# Side-chain swaps in a nanobody designed against a HigA antidote protein

The target is a HigA family addiction module antidote protein from Pseudomonadota.

Target sequence: MTITQAAEQLGVTRVALSRVLNGRAGISPEMALRIEGWLGVANGGRADLWLARQAAYDLWQARSKGAPMVERAHL

Starting nanobody, numbered sequentially rather than by an antibody scheme: DVQLVESGGGLVQAGGSLRVSCAASGRTFLINAMGWFRQAPGKEREFVAAIDLREGSTYYADSVKGRFTISRDSAKNTVYLQMNSLKPEDTAVYYCAAIILGPGYTVSSESQYNYWGQGTQVTVSS

Here is the predicted structure of the unmutated complex.
Amino acid sequence: MTITQAAEQLGVTRVALSRVLNGRAGISPEMALRIEGWLGVANGGRADLWLARQAAYDLWQARSKGAPMVERAHL
Amino acid sequence: DVQLVESGGGLVQAGGSLRVSCAASGRTFLINAMGWFRQAPGKEREFVAAIDLREGSTYYADSVKGRFTISRDSAKNTVYLQMNSLKPEDTAVYYCAAIILGPGYTVSSESQYNYWGQGTQVTVSS
């Protein structure tokens, strides 16, 4: 199976899939659902797990840029 | 689907060497990293080594650094774990695993591996 064939099955462009495969783009909720439908839940394609991994990565990147200065909430 | 099959396990005397292999098949273009984990009887599964197939970076648990080497073939479908200076404590079932798609994965985190092989037994006698 080629990248082009996989992209056609997923309903995305080859460029879009290639960017995700190469780490140049993150996994959006829509892409996560497409991957889940494509691979099946039992075959490692759970959309919630893809999104959890992406969220952790995005937070890690945001922290590396410096946390915002925010005062503790008042009671 | 991605399928992973380990081979090369066996019995070896302490101080000896053994190479285990993991062959990936199916949608292998999805694989960004491959790793080895091991589980000794009565213990939790632990990280051993991993290779990032996009960049070639290798990672090792402290317990195996300098003794084990992870490598891959030119087609990036098979990874090898060369185990030298083996000790009885290295006795375990060795599992191959794969991380698909990027970015944002941690190769030492067991929970981030999407596909797993059946395991191959490595036994080191004293």
């Amino acid at each position: 199976m080629t990248i082009t064939q996989a992209a056609e099955q997923l309903g995305v462009t080859r460029v879009a899939l290639s960017r995700v495969l190469n780490g140049r783009a993150g996994i959006s909720p829509e892409m996560a659902l497409r991957i889940e439908g494509w691979l099946g839940v039992a075959n490692g394609g759970r959309a919630d797990l893809w999104l959890a991994r992406q969220a952790a990565y995005d937070l890690w990147q945001a922290r590396s840029k410096g946390a915002p200065m925010v005062e503790r909430a008042h009671l | 689907d991605v399928q992973l099959v380990e081979s090369g396990g066996g019995l070896v005397q302490a101080g000896g060497s053994l190479r285990v292999s993991c062959a990936a098949s199916g949608r292998t273009f999805l694989i960004n990293a491959m790793g080895w984990f091991r589980q000794a009887p009565g213990k939790e599964r632990e990280f051993v080594a991993a290779i990032d197939l996009r960049e070639g970076s290798t990672y090792y648990a402290d317990s195996v650094k300098g003794r084990f080497t992870i490598s891959r073939d030119s087609a990036k479908n098979t990874v090898y774990l060369q185990m030298n200076s083996l000790k009885p404590e290295d006795t375990a079932v060795y599992y191959c695993a794969a991380i698909i798609l990027g970015p944002g994965y941690t190769v030492s985190s067991e929970s981030q591996y999407n596909y797993w092989g059946q395991g191959t037994q490595v036994t080191v006698s004293s």

All structures and binding outcomes described here are computed predictions, not measurements.

## I100Y and P103W

In the binder's CDR3, Ile100 rests against target Trp50 and hydrogen-bonds through its backbone to target Arg53, while Pro103 lies against target Gly23, Ala25, Gly26 and Tyr57. Replacing both with aromatics is predicted to be deleterious. The variant cannot be placed reliably, perhaps because the rings crowd the loop.

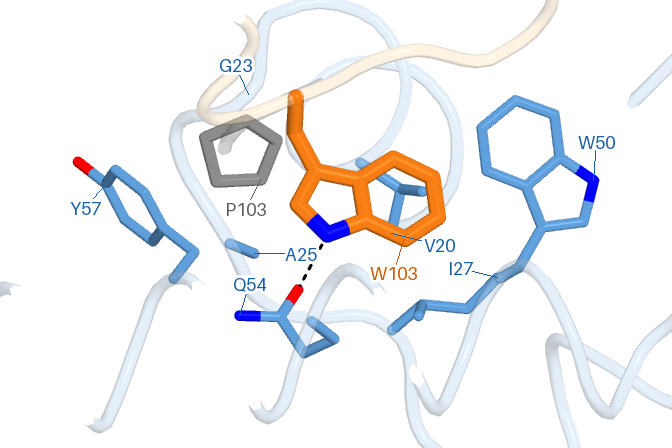
P103W near target Gly23, Ala25, Gln54 and Tyr57, with the old side chain gray, the new one orange and target residues blue. Dashes in these pictures mark polar contacts in a single prediction; the discussion ignores those that don't recur across predictions.

## R54L and P103N

Arg54, in CDR2, contacts target Asn22 and hydrogen-bonds to its backbone; it becomes leucine as binder Pro103 becomes asparagine. Predicted affinity falls, and the binding geometry is uncertain. Leucine cannot donate that bond and asparagine lacks proline's rigidity, so either may contribute.

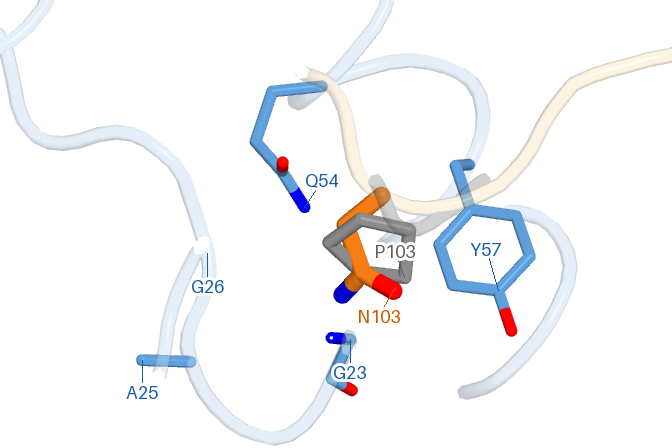
P103N beside target Gly23, Ala25, Gln54 and Tyr57.

## Q112D and N114T

These CDR3 residues are peripheral: Gln112 grazes target Arg53, and Asn114 grazes target Gly44 and Trp50. The swaps are expected to enhance affinity, and the variant becomes the parent sequence.

Thr114 settles against target Gly44, while Asp112 still only brushes Arg53. Binder Phe29 gains target Trp38 and binder Pro103 gains target Gln54, although the binder loses its Asn32 bond to target Leu21 and its Arg54 contacts with target Asn22. Compact threonine may fit better, and aspartate may suit the nearby positive charge, but their contributions cannot be separated.

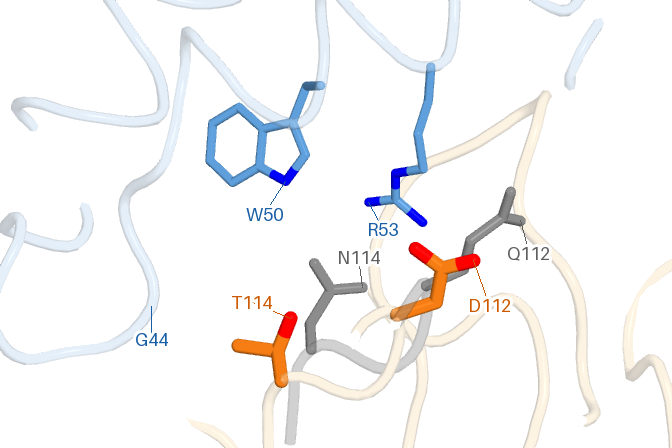
N114T and Q112D with target Gly44, Trp50 and Arg53.

## L30E and L101N

Leu30, in CDR1, leans on target Trp38, and Leu101, in CDR3, sits against target Ile35 and Trp50. With polar residues at both positions, predicted binding is sharply reduced and no dependable complex emerges. Burying polar groups against these hydrophobic partners would probably cost their hydration with little in return.

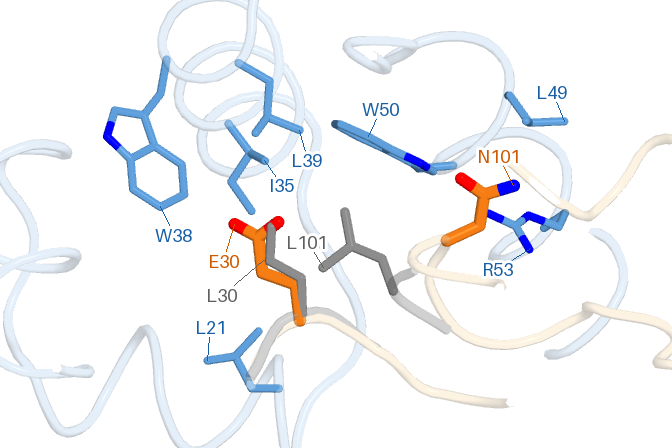
L30E and L101N, laid onto the earlier design's pose, near target Ile35, Trp38 and Trp50.

## R54D and L101V

Binder Arg54 now hydrogen-bonds to the backbone of target Leu21. Its charge is reversed, and binder Leu101 is shortened beside target Ile35 and Trp50. The pair is predicted to be strongly deleterious, leaving the pose unresolved. Aspartate cannot replace arginine as a donor, and valine may underfill the hydrophobic site.

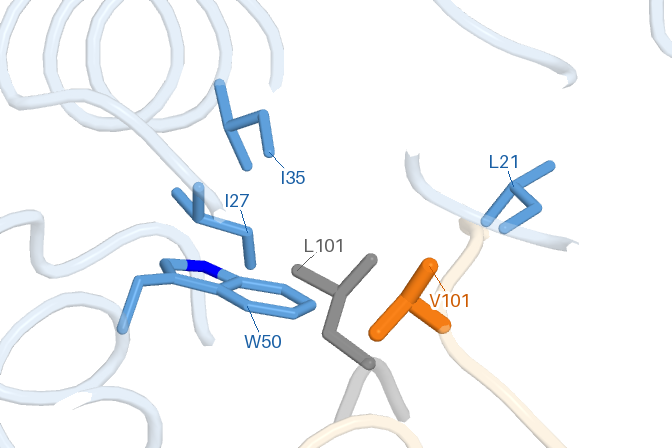
L101V among target Leu21, Ile27, Ile35 and Trp50.

## R27I and S57K

Arg27, in CDR1, lies across target Met1 and Trp38, whereas Ser57, in CDR2, has no persistent partner. Predicted affinity rises substantially, and both swaps join the parent sequence.

Binder Ile27 keeps the Trp38 contact, and binder Leu30 now reaches target Leu39. Lys57 stays clear of the target. An uncharged, branched side chain plausibly suits this hydrophobic patch better than arginine, although an indirect effect of the lysine cannot be excluded.

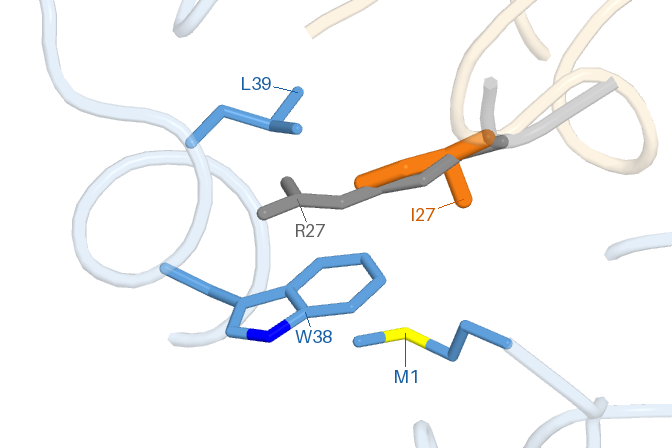
R27I with target Met1, Trp38 and Leu39.

## G104N and D112Y

In CDR3, Gly104 skims target Arg53 and Tyr57, and Asp112 skims target Leu49 and Arg53. Enlarging both is expected to reduce affinity.

Tyr112 lies against Arg53, while Asn104 hardly engages Tyr57. Binder Tyr105 shifts from Arg53 to Tyr57, and the contacts of binder Leu30 with target Leu39 and binder Pro103 with target Gln54 disappear. The new packing seems to displace existing interactions.

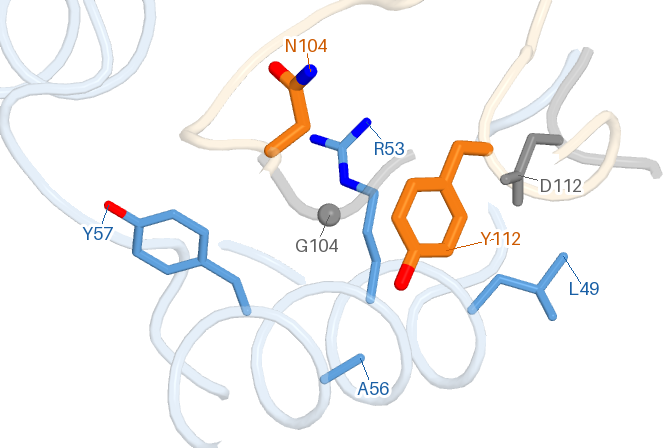
D112Y and G104N near target Leu49, Arg53 and Tyr57.

## G104Y and Y105Q

Binder Gly104, at the edge of target Arg53 and Tyr57, becomes tyrosine, and binder Tyr105, which rests on Arg53, becomes glutamine. Predicted binding is greatly reduced.

Tyr104 finds little to touch, and Gln105 lies against target Ala56, Tyr57 and Trp60 instead. The loss of an aromatic face against arginine may matter, as may the loss of glycine's backbone freedom.

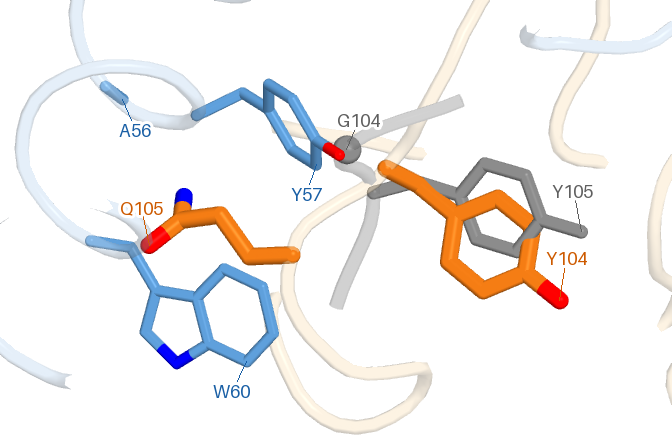
Y105Q and G104Y near target Ala56, Tyr57 and Trp60, with the old binder laid onto the new pose.

## I100V and P103M

Binder Ile100 engages target Trp50 and Arg53, and binder Pro103 now sits against target Gln54 and Tyr57. These swaps are expected to reduce affinity markedly.

Val100 retains both interactions, while Met103 keeps Tyr57 but trades Gln54 for target Gly23 and Ala25. A looser loop without proline is a plausible cause, though valine also offers less hydrophobic surface.

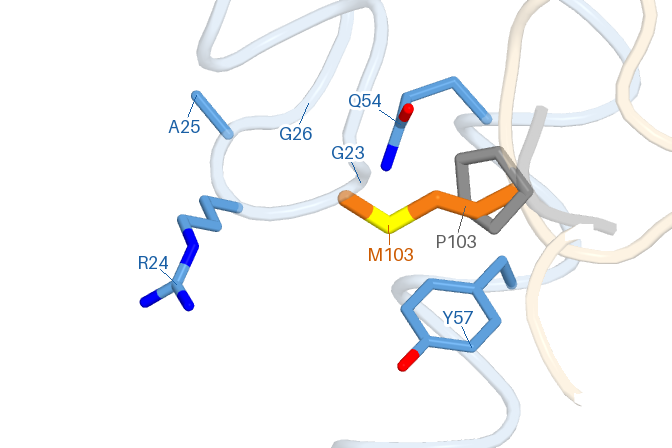
P103M with target Gly23, Ala25, Gln54 and Tyr57.

## L30Y and I99F

Binder Leu30 nestles against target Trp38 and Leu39, while Ile99, in CDR3, only grazes target Arg53. Aromatics at both sites are predicted to be highly deleterious. No trustworthy pose results, so crowding by either ring is only a conjecture.

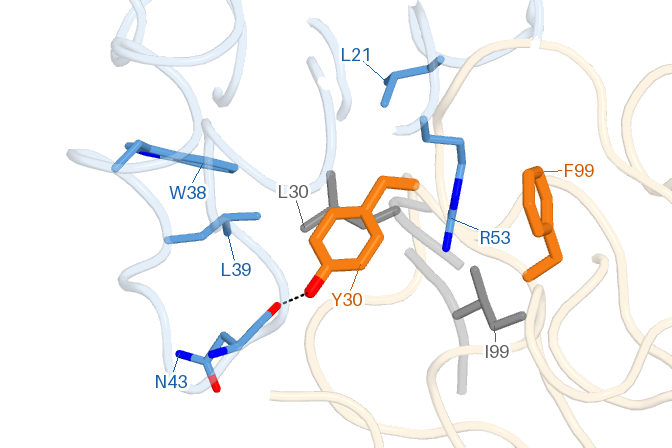
L30Y and I99F near target Trp38, Leu39 and Arg53.

## F29T and G102S

Phe29, in CDR1, spans target Thr2, Ile3, Ala6, Leu21 and Trp38; Gly102, in CDR3, just brushes target Gln54. Predicted affinity falls steeply, and the binder's placement becomes uncertain. Threonine is probably too small and polar to cover the surface that the phenyl ring occupies, and serine may also constrain CDR3.

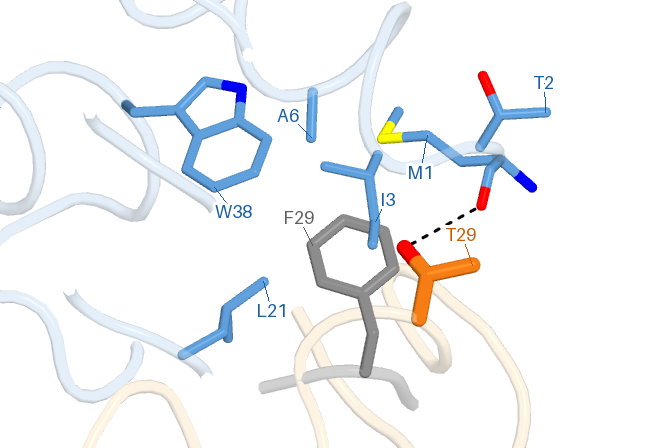
F29T amid target Ile3, Ala6, Leu21 and Trp38.

## I100L and L101V

Both binder residues contact target Trp50, with Leu101 also reaching target Ile35. Exchanging them for other aliphatic residues is expected to reduce affinity considerably.

Leu100 preserves the earlier interactions, but Val101 exchanges Ile35 for target Leu21. New bonds from the CDR3 backbone to target Arg53 do not compensate. Both variants carrying Val101 fare poorly, suggesting that leucine's reach matters.

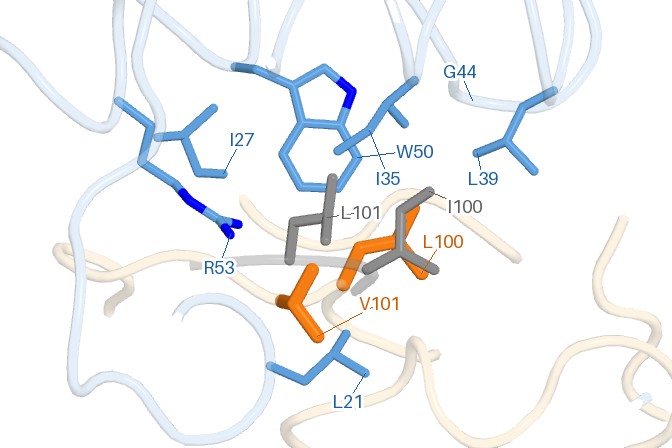
L101V and I100L near target Leu21, Ile35, Trp50 and Arg53.

## I99L and T114F

Binder Ile99 is in marginal contact with target Arg53, and binder Thr114 rests on target Gly44. The pair is predicted to be strongly deleterious.

Leu99 has no stable partner, while Phe114 covers target Asn43 and Gly44. Binder Asp112 gains a salt bridge to Arg53, but binder Ile100 loses target Trp50 and binder Tyr105 loses Arg53. The bulky ring may lever CDR3 out of position.

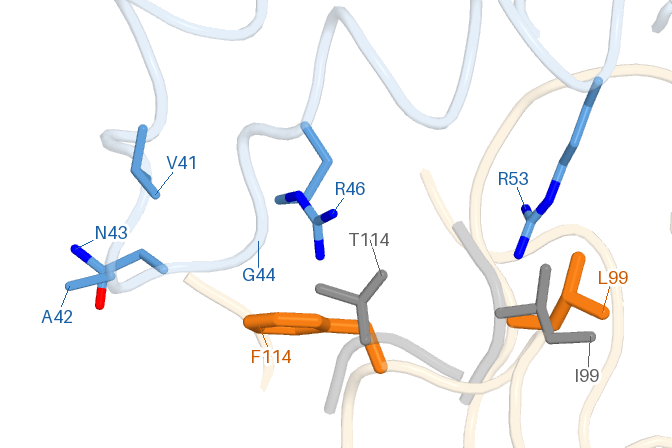
T114F and I99L near target Asn43, Gly44 and Arg53.

## D112S and T114D

The binder gives up its aspartate near target Leu49 and Arg53 and acquires one in place of the threonine on target Gly44. Predicted binding is much reduced.

Ser112 remains peripheral. Asp114 forms a salt bridge to target Arg46 and a hydrogen bond to target Trp50, but binder Tyr115 loses its bond to target Asn43 and its contact with Gly44. The polar gains may not repay those losses and the cost of desolvation.

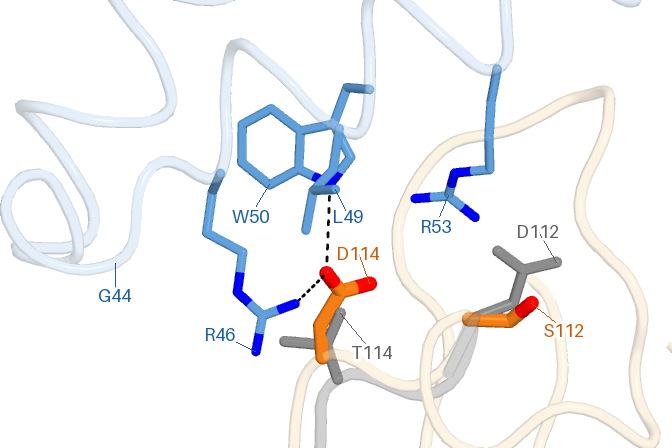
T114D and D112S with target Gly44, Arg46, Trp50 and Arg53.

## F29L and T114Q

Leucine replaces binder Phe29 in the patch around target Ile3, Leu21 and Trp38, and glutamine replaces binder Thr114 at target Gly44. Predicted affinity drops sharply.

Leu29 touches target Met1, Ala6 and Leu21 but misses Thr2, Ile3 and Trp38, while Gln114 makes only glancing contacts. Hydrophobicity alone seems insufficient at position 29, although the looser fit at 114 may share responsibility.

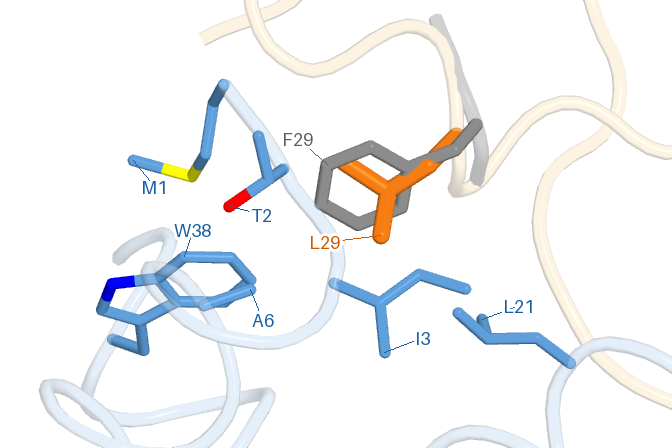
F29L among target Met1, Ile3, Ala6, Leu21 and Trp38.

## F29V and G102T

Binder Phe29 gives way to valine in the same patch, and binder Gly102, beside target Gln54, to threonine. A large reduction in affinity is expected.

Val29 reaches only target Ile3. Thr102 meets target Arg53, which gains a salt bridge to binder Asp112 but loses binder Ile100 and Tyr105; Ile100 also leaves target Trp50. Both an underfilled patch and a disturbed CDR3 could contribute.

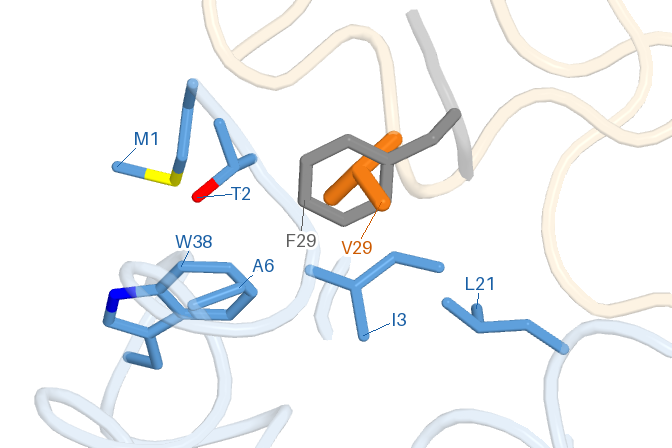
F29V with target Ile3, Ala6, Leu21 and Trp38.

## R54Y and Y115N

In this parent sequence, binder Arg54 hydrogen-bonds to the backbones of target Leu21 and Asn22. Tyr115, in CDR3, bonds to the backbone of target Asn43 and covers Asn43 and Gly44. Predicted binding is severely reduced by the swaps.

Tyr54 makes no lasting contact, and Asn115 keeps the hydrogen bond without the packing. Arginine's long donor side chain and tyrosine's ring may each be important.

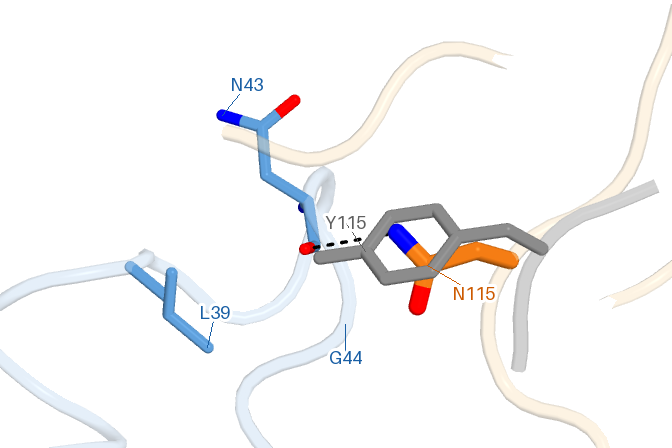
Y115N beside target Leu39, Asn43 and Gly44.

## I99M and Y105W

Both binder residues adjoin target Arg53, Ile99 lightly and Tyr105 closely. Predicted affinity falls a long way.

Met99 now presses on Arg53, while Trp105 lies against target Ala56, Tyr57 and Trp60, as Gln105 does. Despite additional contacts elsewhere, this second poor result suggests that tyrosine against Arg53 is the preferred arrangement.

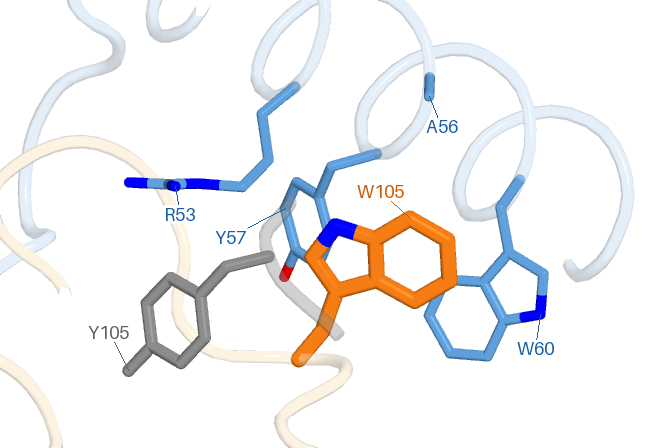
Y105W near target Arg53, Ala56, Tyr57 and Trp60, with the old binder laid onto the new pose.

## P103V and D112G

Valine replaces binder Pro103 at target Gln54 and Tyr57, and glycine replaces binder Asp112 near target Leu49 and Arg53. The combination is predicted to be highly deleterious.

Val103 contacts Tyr57 and target Gly23, Gly112 remains marginal, and binder Tyr115 loses target Gly44. These modest changes do not explain so large an effect, though both swaps could make CDR3 more flexible.

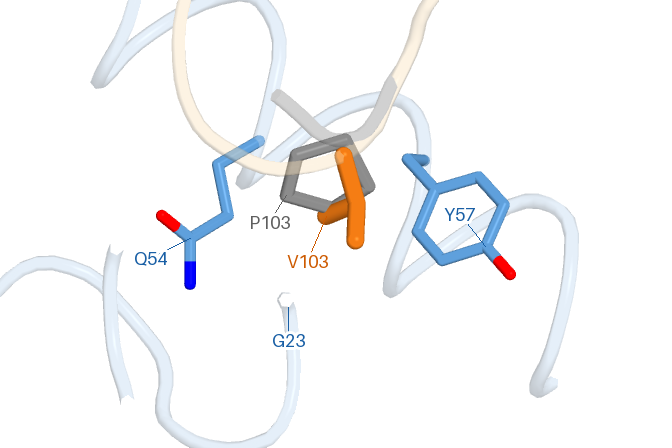
P103V with target Gly23, Gln54 and Tyr57.

## What the target asks of a binder

The best design carries R27I, S57K, Q112D and N114T. Its predicted binding is far better than that of the starting nanobody, and its interface is modelled with moderate confidence.

Final sequence: DVQLVESGGGLVQAGGSLRVSCAASGITFLINAMGWFRQAPGKEREFVAAIDLREGKTYYADSVKGRFTISRDSAKNTVYLQMNSLKPEDTAVYYCAAIILGPGYTVSSESDYTYWGQGTQVTVSS

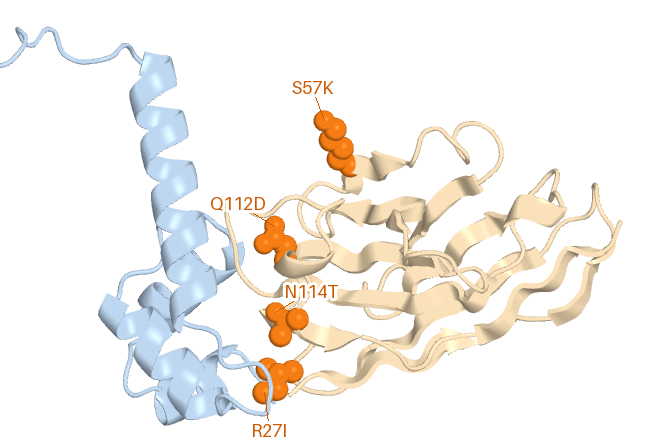
The final complex, with the target pale blue, the binder pale orange and side chains that differ from the start as orange spheres.

Because every variant pairs its swaps, preferences at individual positions are inferences. In CDR1, the predictions favor hydrophobic residues around target Trp38: isoleucine at 27, leucine at 30, and a full phenyl ring at 29 that also reaches target Ile3 and Leu21. In CDR2, they favor Arg54 as a donor to the backbone of target Leu21 and Asn22.

In CDR3, they favor Ile100 and Leu101 against target Trp50, Pro103 at target Gln54 and Tyr57, and Tyr105 on target Arg53. Compact Thr114 and aromatic Tyr115 suit the target's Asn43–Gly44 loop, with binder Asp112 near Arg53.

The predictions disfavor smaller or polar residues at binder positions 29 and 101, side chains in place of Gly102 and Gly104, and replacement of Ile99 or Pro103. They also argue against adding bulk or salt bridges where these displace the established packing.